Substitutions in an antibody against a bacterial YdhG-like domain-containing protein

The starting design is an antibody Fv modelled with loops from both chains resting on a bacterial YdhG-like domain-containing protein.

Target: MPKTVQALLEDIRLLGEEQFQVVEAVRELVKKTIKPLSEEVKYGGILFSSGVAFGGVFAYKEHISVEFSHGAKIKDEAGFLEGTGKGRRHIKLRNLGELSAKKLAKYFPLALAAAKGGA

Starting design: VH: EVQLVESGGDLVKPGGSLKLSCAASGFTFDDYAISWVRQTPDKRLEWVATIGAGSFYKYYPDTVKGRFTISRDNAKNTLYLQMSSLKSEDTAMYYCTRSPVFPGEDDDYGRYWGQGTSVTVSS VL: NIMMTQSPSSLAVSAGEKVTMNCKSSQSEKDFFTGEINIAWYQQKPGQSPKLLIYWVDDRFSGVPDRFTGSGSGTDFTLTISSVQTEDLAVYYCHQADDNGVTTFGGGTKLEIK

This is the structural model for those sequences.
Amino acid sequence: MPKTVQALLEDIRLLGEEQFQVVEAVRELVKKTIKPLSEEVKYGGILFSSGVAFGGVFAYKEHISVEFSHGAKIKDEAGFLEGTGKGRRHIKLRNLGELSAKKLAKYFPLALAAAKGGA
Amino acid sequence: EVQLVESGGDLVKPGGSLKLSCAASGFTFDDYAISWVRQTPDKRLEWVATIGAGSFYKYYPDTVKGRFTISRDNAKNTLYLQMSSLKSEDTAMYYCTRSPVFPGEDDDYGRYWGQGTSVTVSS
Amino acid sequence: NIMMTQSPSSLAVSAGEKVTMNCKSSQSEKDFFTGEINIAWYQQKPGQSPKLLIYWVDDRFSGVPDRFTGSGSGTDFTLTISSVQTEDLAVYYCHQADDNGVTTFGGGTKLEIK
Repeated sequence: MPKTVQALLEDIRLLGEEQFQVVEAVRELVKKTIKPLSEEVKYGGILFSSGVAFGGVFAYKEHISVEFSHGAKIKDEAGFLEGTGKGRRHIKLRNLGELSAKKLAKYFPLALAAAKGGA
Repeated sequence: EVQLVESGGDLVKPGGSLKLSCAASGFTFDDYAISWVRQTPDKRLEWVATIGAGSFYKYYPDTVKGRFTISRDNAKNTLYLQMSSLKSEDTAMYYCTRSPVFPGEDDDYGRYWGQGTSVTVSS
Repeated sequence: NIMMTQSPSSLAVSAGEKVTMNCKSSQSEKDFFTGEINIAWYQQKPGQSPKLLIYWVDDRFSGVPDRFTGSGSGTDFTLTISSVQTEDLAVYYCHQADDNGVTTFGGGTKLEIK
């Protein structure tokens, strides 16, 4: 059966309260930045789309990973993208402060543009 | 050093049950998807089950769905495969293997395999 | 379910020769999230566990010699060994994951050195 966003969030809270708070902060930030936004649970995380899938958020034991499906196409002037694959890039968050410190809000519009085939 | 060590393989009769274990070390077990893959006597490789990081999802092929259950105990760094209603076609060497489902930086996708544990289903 | 068909099932060549082996999937599966095809090639030498050679169709895994090249698109994929070495004696498997994380291996191609 497909897992709902709410059900996944309950599982993430059991993993850790900080992981839950960071995931919720990421969700709030992407909702402010990208409109319209759709969320879907897949692969144990929350995938973000706006006409096209462009990113997602995944909870781990010691961090949260924000994934960008076409992150390799992003001109990463700030230099916070991690990853070596053909298309995917990510930013690891270990606490709430890192959302701002790693400039996460700048990456969501760039990730959407990259997924749409933009430069 | 990443290590995966399978155990629990045995000779069982058709219709029987068996539980396999995979002990993991050298990495943050909780953060990886882990799979069981089997190699049948004719050397074919068949994926058997995957469990996601944090146990947030499990997947099985139709050939074993309903008969096999994958699980993990993250406190013990151990992966399990509970097999029931065993058939002769389940005879194989069973491997556990580590793969990130959505790795951000990891290029060792499918690099780490255990040595396997042998399961024989025979009358 | 995706079916993966490899050909040939076996071949024998002399050291230094070029080898090509093929893998055909029953469906073209792009990763929903990234749009990339998750085709991998594994090498299994006698008495060993499988080892990753190629992933995402044509990306060589770290430490894999340049003589190994992956290629292909759609449903048709190829592993090429440009100049076979004696240590390349192995069975080679292709592998694909579908959008639900279900994975399938091909039947294998056995490479022998004359």

Every structure and outcome here is computed, not measured. H: and L: mark the antibody's heavy and light chains, unprefixed residues are the target's, and numbering is sequential along each chain.

Initially, H:Phe56 lies against Leu8, Asp11, Ile12 and Gly44, while L:Phe33 meets Leu47, Gly55, Glu67, Ser69 and Arg88. Antibody aspartates pair with Lys42, Lys61 and Lys86.

L:Asp99 forms the salt bridge with Lys42, and its backbone hydrogen-bonds to Tyr43. How does L:p.Asp99Asn affect complex formation? Complex formation is predicted to be favoured, and the substitution is kept. The neutral amide retains the backbone bond but gives up the salt bridge, so the contacts do not explain the gain.

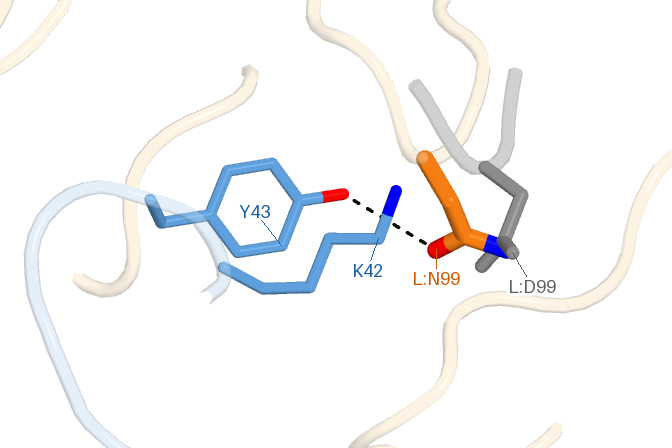
L:p.Asp99Asn beside Lys42 and Tyr43, with the old side chain gray, the new one orange and target residues blue. These views use one predicted model apiece and draw its polar contacts as dashes; the discussion ignores those that don't recur across predictions.

H:Tyr57 touches Tyr43 and Gly44, the H:Gly104 backbone bonds to Arg88, and L:Phe32 rests on Lys42 and Leu47. Is H:p.Tyr57Met/H:p.Gly104Asp/L:p.Phe32Pro an upgrade or a downgrade? A large predicted downgrade. Methionine meets Lys3, proline meets Tyr43, and aspartate only grazes His63, His90 and Lys92. Losing aromatic packing and the backbone bond may both contribute.

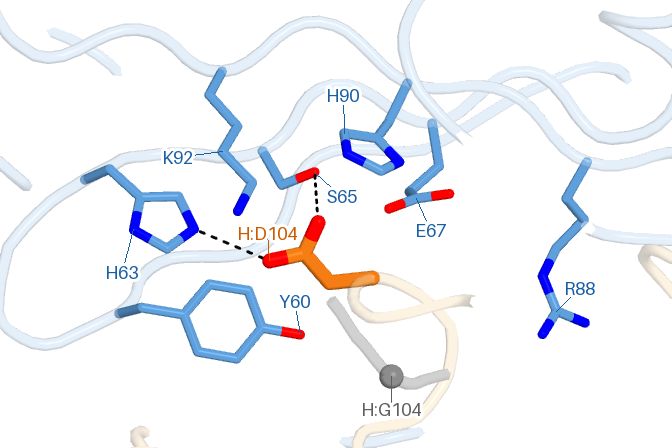
H:p.Gly104Asp near His63, Arg88, His90 and Lys92.

H:Asp31 contacts Tyr60 and Lys61, H:Glu105 engages His63 and Lys92, and L:Phe33 nestles among Leu47, Gly55, Gly56, Phe58 and Ser69. Is H:p.Asp31Tyr/H:p.Glu105Asp/L:p.Phe33Tyr beneficial, detrimental or neutral? Strongly detrimental, by prediction. The antibody cannot be placed reliably, leaving no contacts from which to assign blame.

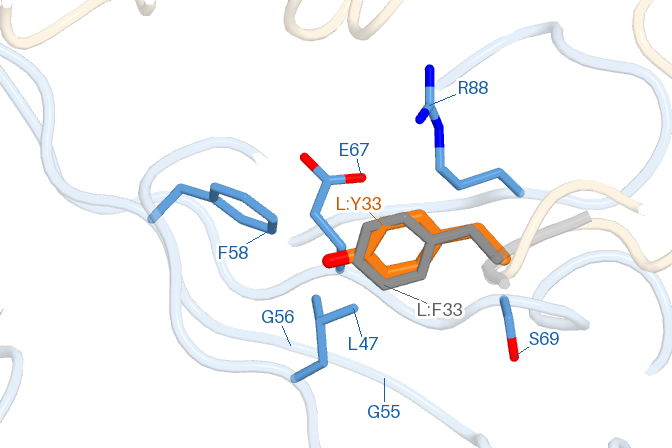
L:p.Phe33Tyr with Leu47, Phe58 and Ser69.

H:Glu105 and L:Phe33 hold those same contacts, while L:Asp31 has no lasting partner. Would H:p.Glu105Ala/L:p.Asp31Met/L:p.Phe33Asn bind better than the best design so far? No, it is predicted to be far poorer, again without a trustworthy arrangement. Both unplaced mutants alter H:Glu105 and L:Phe33, suggesting that at least one matters.

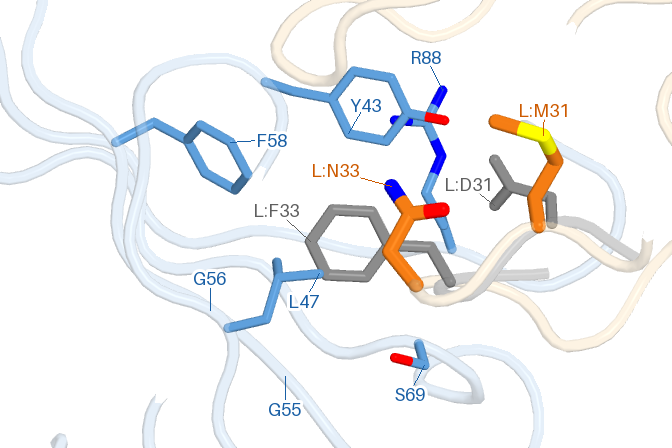
L:p.Asp31Met/L:p.Phe33Asn with Tyr43, Leu47 and Arg88.

H:Gly54 makes no consistent contact, and H:Tyr57 leans on Tyr43 and Gly44. In which direction does H:p.Gly54Met/H:p.Tyr57Glu push binding? Upward in the prediction, and both are carried forward. Methionine reaches Leu15, Tyr60 and Lys61, and glutamate hydrogen-bonds to the Gly44 backbone, although H:Asp31 loosens its hold. A flexible, nonpolar side chain plausibly suits that carbon-rich patch, but neither substitution is tested alone.

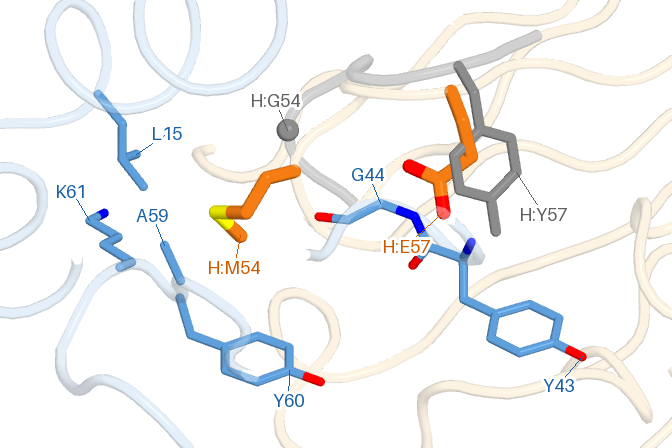
H:p.Gly54Met/H:p.Tyr57Glu with Leu15, Gly44, Tyr60 and Lys61.

L:Thr34 only brushes Ser69 and His70. True or false: L:p.Thr34Asp weakens binding. False; predicted binding strengthens, and the aspartate stays. It settles against Ser69, forms a salt bridge with Arg88 and bonds to His70 through its own backbone. Placing a carboxylate beside the positive arginine is the likely benefit.

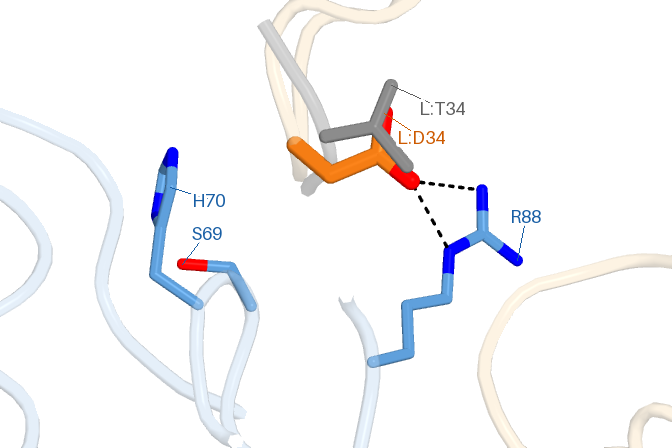
L:p.Thr34Asp beside Ser69, His70 and Arg88.

H:Asp31 now just skims Tyr60 and His63. What does H:p.Asp31Arg do to complex formation? It is predicted to be disfavoured. Arginine lies against His63 but brings positive charge near Lys92, which loses its salt bridge with H:Asp106. Repulsion may outweigh the added packing in this setting.

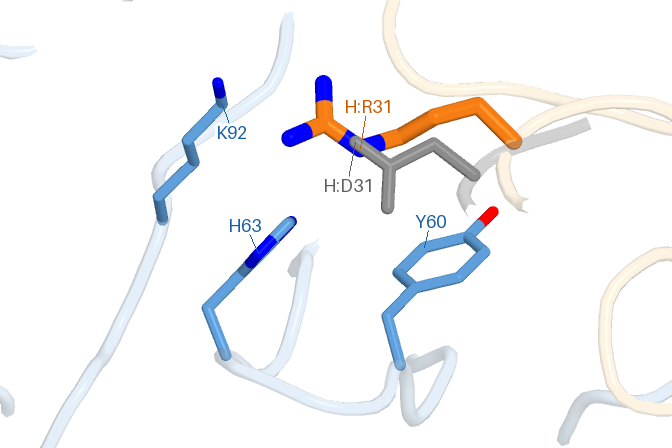
H:p.Asp31Arg near Tyr60, His63 and Lys92.

H:Gly52 has no regular partner on the target. Is H:p.Gly52Val an upgrade or a downgrade? A steep downgrade in predicted binding. Valine touches Tyr43, but H:Ala53 leaves Tyr60, H:Met54 leaves Lys61, and H:Phe56 loses its backbone bond to Lys3. The branched side chain probably displaces the loop.

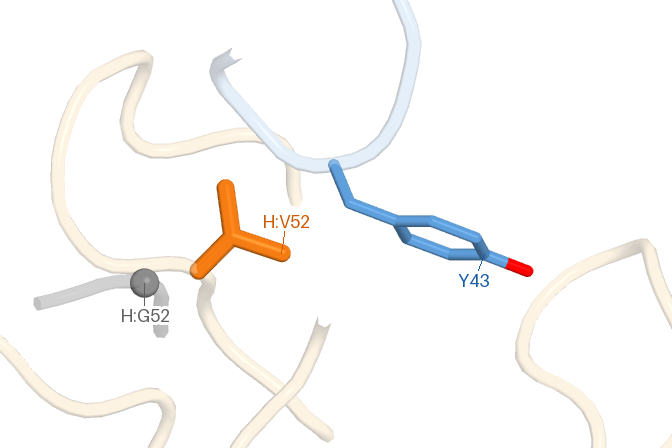
H:p.Gly52Val beside Tyr43.

H:Asp31 skims Tyr60 and His63, the H:Glu105 backbone bonds to Tyr60, and L:Phe33 fills its site by Leu47 while bonding to Ser69. Which label fits H:p.Asp31Arg/H:p.Glu105Asp/L:p.Phe33Tyr: beneficial, detrimental or neutral? Detrimental, as modelled. Tyrosine keeps most of the packing but bonds to the Phe68 backbone instead, and aspartate drops the Tyr60 bond. Arginine, again near Lys92 and unfavourable alone, could account for the decline.

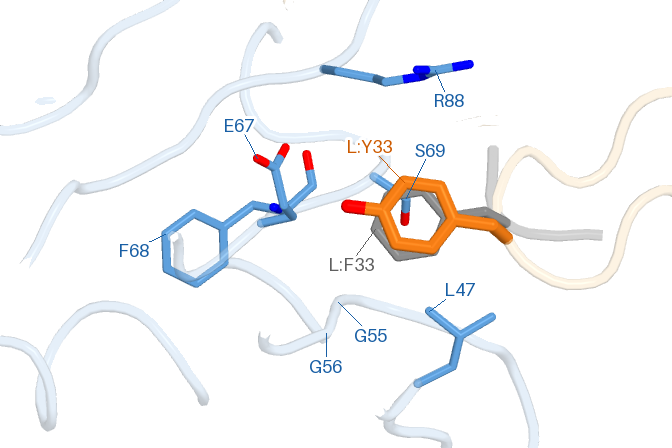
L:p.Phe33Tyr among Leu47, Phe68, Ser69 and Arg88.

The H:Gly104 backbone now bonds to Tyr60, which H:Asp31 lightly touches. Is H:p.Asp31Ala/H:p.Gly104Tyr a better binder than the best design so far? No, it is expected to be poorer. Alanine grazes Tyr60, and tyrosine hardly reaches Glu67 and Arg88. The loop loses its backbone bonds to Tyr60 and its bridge to Lys92, perhaps because it cannot accommodate the ring.

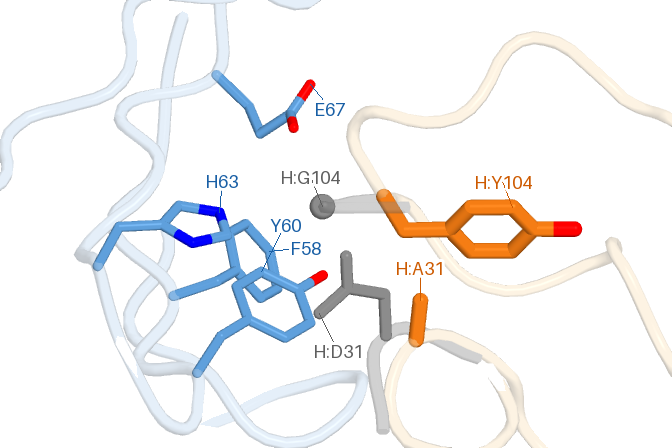
H:p.Asp31Ala/H:p.Gly104Tyr with Phe58, Tyr60, His63 and Glu67.

H:Val101 is in marginal contact with Arg88, and H:Glu105 has its backbone bond to Tyr60. Which way does H:p.Val101Gly/H:p.Glu105Asp move binding? Downward, by prediction. Glycine gains a backbone bond to Arg88, but aspartate disengages, H:Gly104 releases Tyr60 and H:Asp106 releases Lys92. These losses probably exceed the gain.

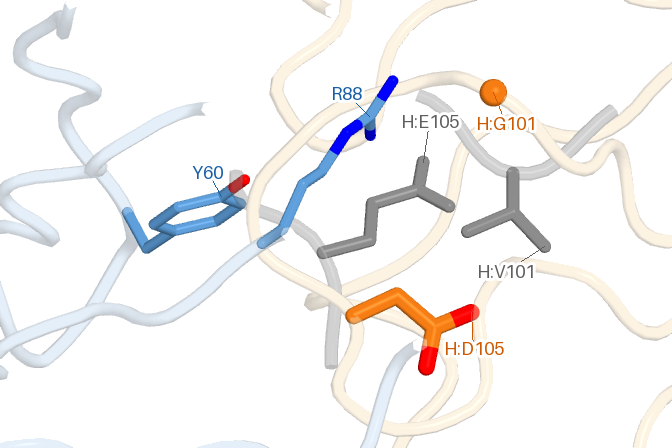
H:p.Val101Gly/H:p.Glu105Asp with Tyr60 and Arg88.

True or false: H:p.Val101Gly alone, removing the valine that brushes Arg88, weakens binding. False; predicted binding barely shifts, and valine is retained. The Arg88 backbone bond appears without those losses, which points to H:p.Glu105Asp as the liability in the previous pairing.

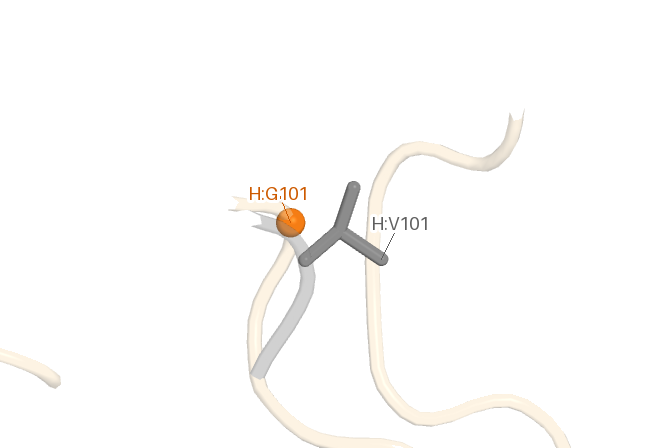
H:p.Val101Gly, with no target residue close enough to draw.

H:Glu57 now sits loosely by Tyr43 and Gly44, and H:Tyr109 rests on Gly85. How does H:p.Glu57Asp/H:p.Tyr109Leu affect complex formation? It is predicted to be essentially unaffected, and neither is adopted. Aspartate lies against Gly44 and bonds to its backbone, while leucine loses touch with the target. The effects may cancel, or both may be small.

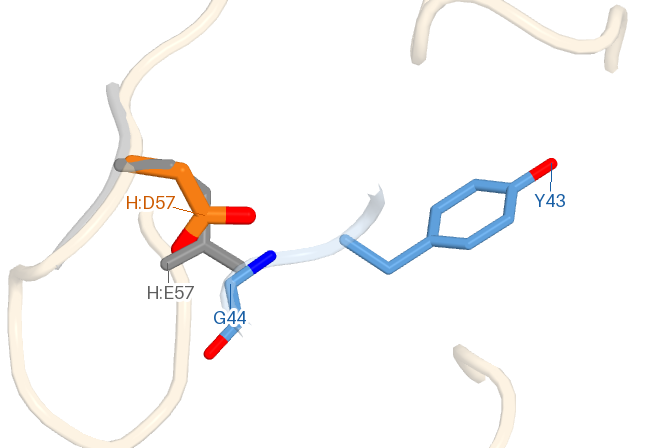
H:p.Glu57Asp beside Tyr43 and Gly44.

H:Met54 spans Leu15, Tyr60 and Lys61, and L:Phe33 occupies the site around Leu47, Phe68 and Arg88. Is H:p.Met54Ile/L:p.Phe33Gly an upgrade or a downgrade? A major computed downgrade. The antibody shifts, isoleucine meets Asp11 and Ile12, and glycine offers only a backbone bond to His70. Removing the ring likely costs an anchor, though isoleucine may share the blame.

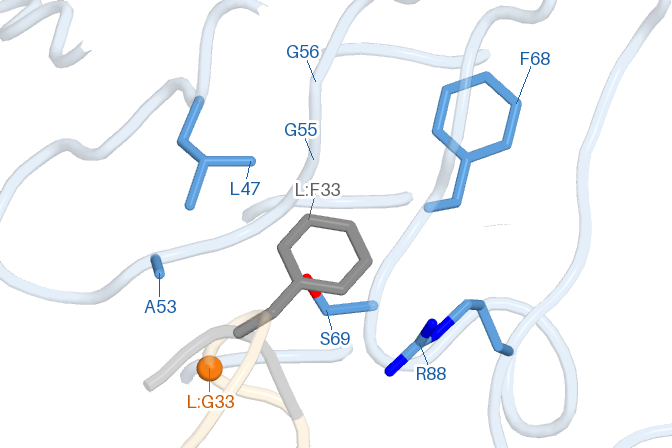
L:p.Phe33Gly with Leu47, Gly55, Phe68 and Arg88.

H:Asp31 skims Tyr60 and His63, H:Pro100 has no stable contact, and the H:Glu105 backbone bonds to Tyr60. Is H:p.Asp31Arg/H:p.Pro100Gly/H:p.Glu105Asp beneficial, detrimental or neutral? Beneficial in the prediction, and all three are kept. Aspartate preserves the backbone bond and also bonds to Tyr60 through its side chain, the H:Val101 backbone engages Arg88, and arginine meets His63 despite nearby Lys92. Since the arginine and aspartate previously appear in poorer mutants, replacing rigid proline may let the loop accommodate them, but glycine is not tested alone.

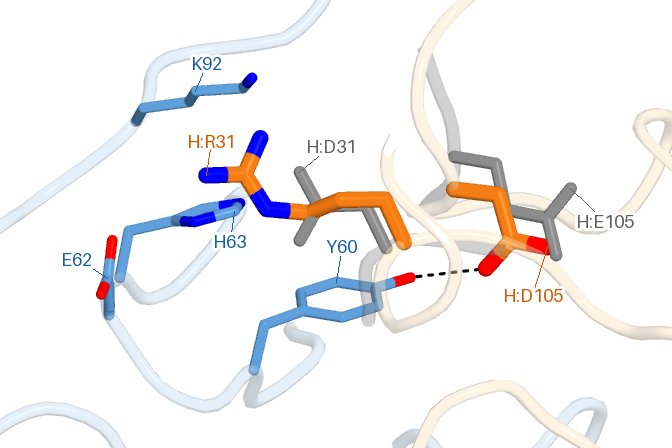
H:p.Asp31Arg/H:p.Glu105Asp with Tyr60, Glu62, His63 and Lys92.

H:Ala53 rests on Tyr60, H:Asp106 pairs with Lys92, and L:Gly101 grazes Tyr43. Does H:p.Ala53Ile/H:p.Asp106Glu/L:p.Gly101Leu improve on the best design so far? No, its predicted binding is far poorer. Leucine gains packing against Tyr43, but isoleucine makes only glancing contacts, glutamate loses the salt bridge, and H:Met54 leaves Tyr60 and Lys61. All three residues grow, so crowding is a plausible cause.

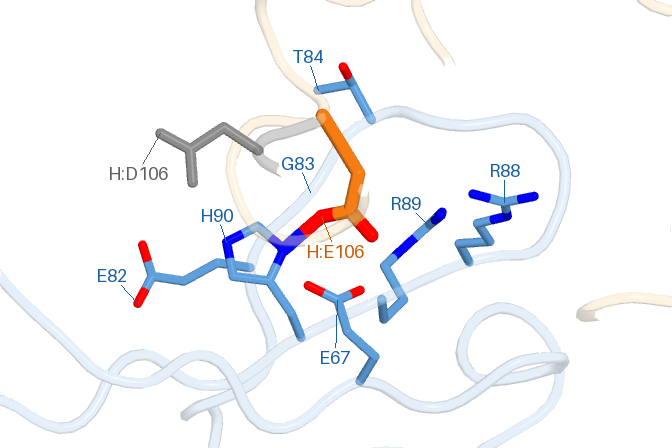
H:p.Asp106Glu near Thr84, Arg88 and His90, with the old binder overlaid on the new pose.

H:Phe56 covers Leu8, Asp11, Ile12, Leu15 and Gly44, H:Gly104 bonds to Tyr60, and L:Asn100 bonds to Lys42. In which direction does H:p.Phe56Lys/H:p.Gly104His/L:p.Asn100Asp push binding? Sharply downward, as computed. Aspartate forms a salt bridge with Lys42, but lysine finds no lasting partner and histidine merely brushes Ser65, Glu67 and His90. Lysine probably suits the largely hydrophobic patch poorly, and losing the glycine may add to the cost.

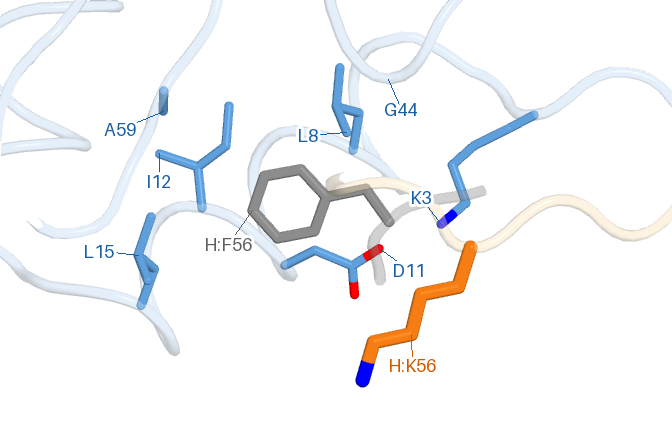
H:p.Phe56Lys with Leu8, Asp11, Ile12 and Leu15.

The best design overall carries H:p.Asp31Arg/H:p.Gly54Met/H:p.Tyr57Glu/H:p.Pro100Gly/H:p.Glu105Asp/L:p.Thr34Asp/L:p.Asp99Asn. It is predicted to bind far better than the starting design, with a confidently modelled interface.

Final design: VH: EVQLVESGGDLVKPGGSLKLSCAASGFTFDRYAISWVRQTPDKRLEWVATIGAMSFEKYYPDTVKGRFTISRDNAKNTLYLQMSSLKSEDTAMYYCTRSGVFPGDDDDYGRYWGQGTSVTVSS VL: NIMMTQSPSSLAVSAGEKVTMNCKSSQSEKDFFDGEINIAWYQQKPGQSPKLLIYWVDDRFSGVPDRFTGSGSGTDFTLTISSVQTEDLAVYYCHQADNNGVTTFGGGTKLEIK

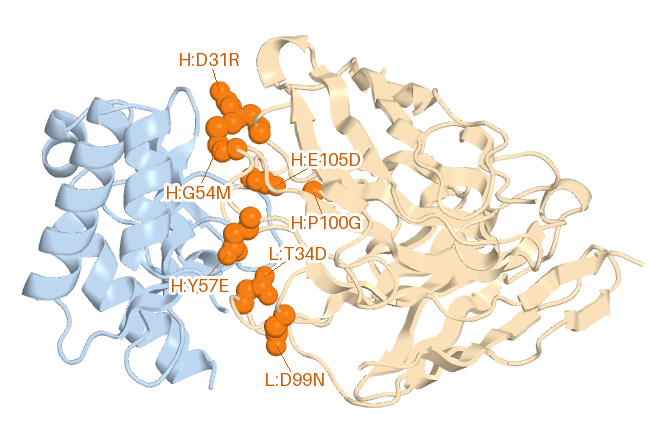
The final complex, with the target pale blue, the binder pale orange and side chains that differ from the start as orange spheres.

For this target, the predictions favour phenylalanine anchors: H:Phe56 on Leu8, Ile12 and Leu15, and L:Phe33 between Leu47 and Arg88. Every mutant replacing either fares worse, though always with other substitutions present. Flexible, nonpolar H:Met54 extends the packing to Tyr60, and either glutamate or aspartate at H:57 can bond to the Gly44 backbone.

Around these anchors, the models favour carboxylates facing basic residues, most clearly L:Asp34 at Arg88, along with H:Asp106 at Lys92 and L:Asp58 and L:Asp59 at Lys86. Charge pairing is not a universal rule, since neutral asparagine is preferred at L:99.

The predictions also favour small residues at H:Gly52 and, less certainly, H:Ala53 and H:Gly104. H:Arg31 and H:Asp105 are favoured only in combination with H:Gly100. The changes to avoid are removing an aromatic anchor and adding bulk that pulls the heavy-chain loops away from Tyr60.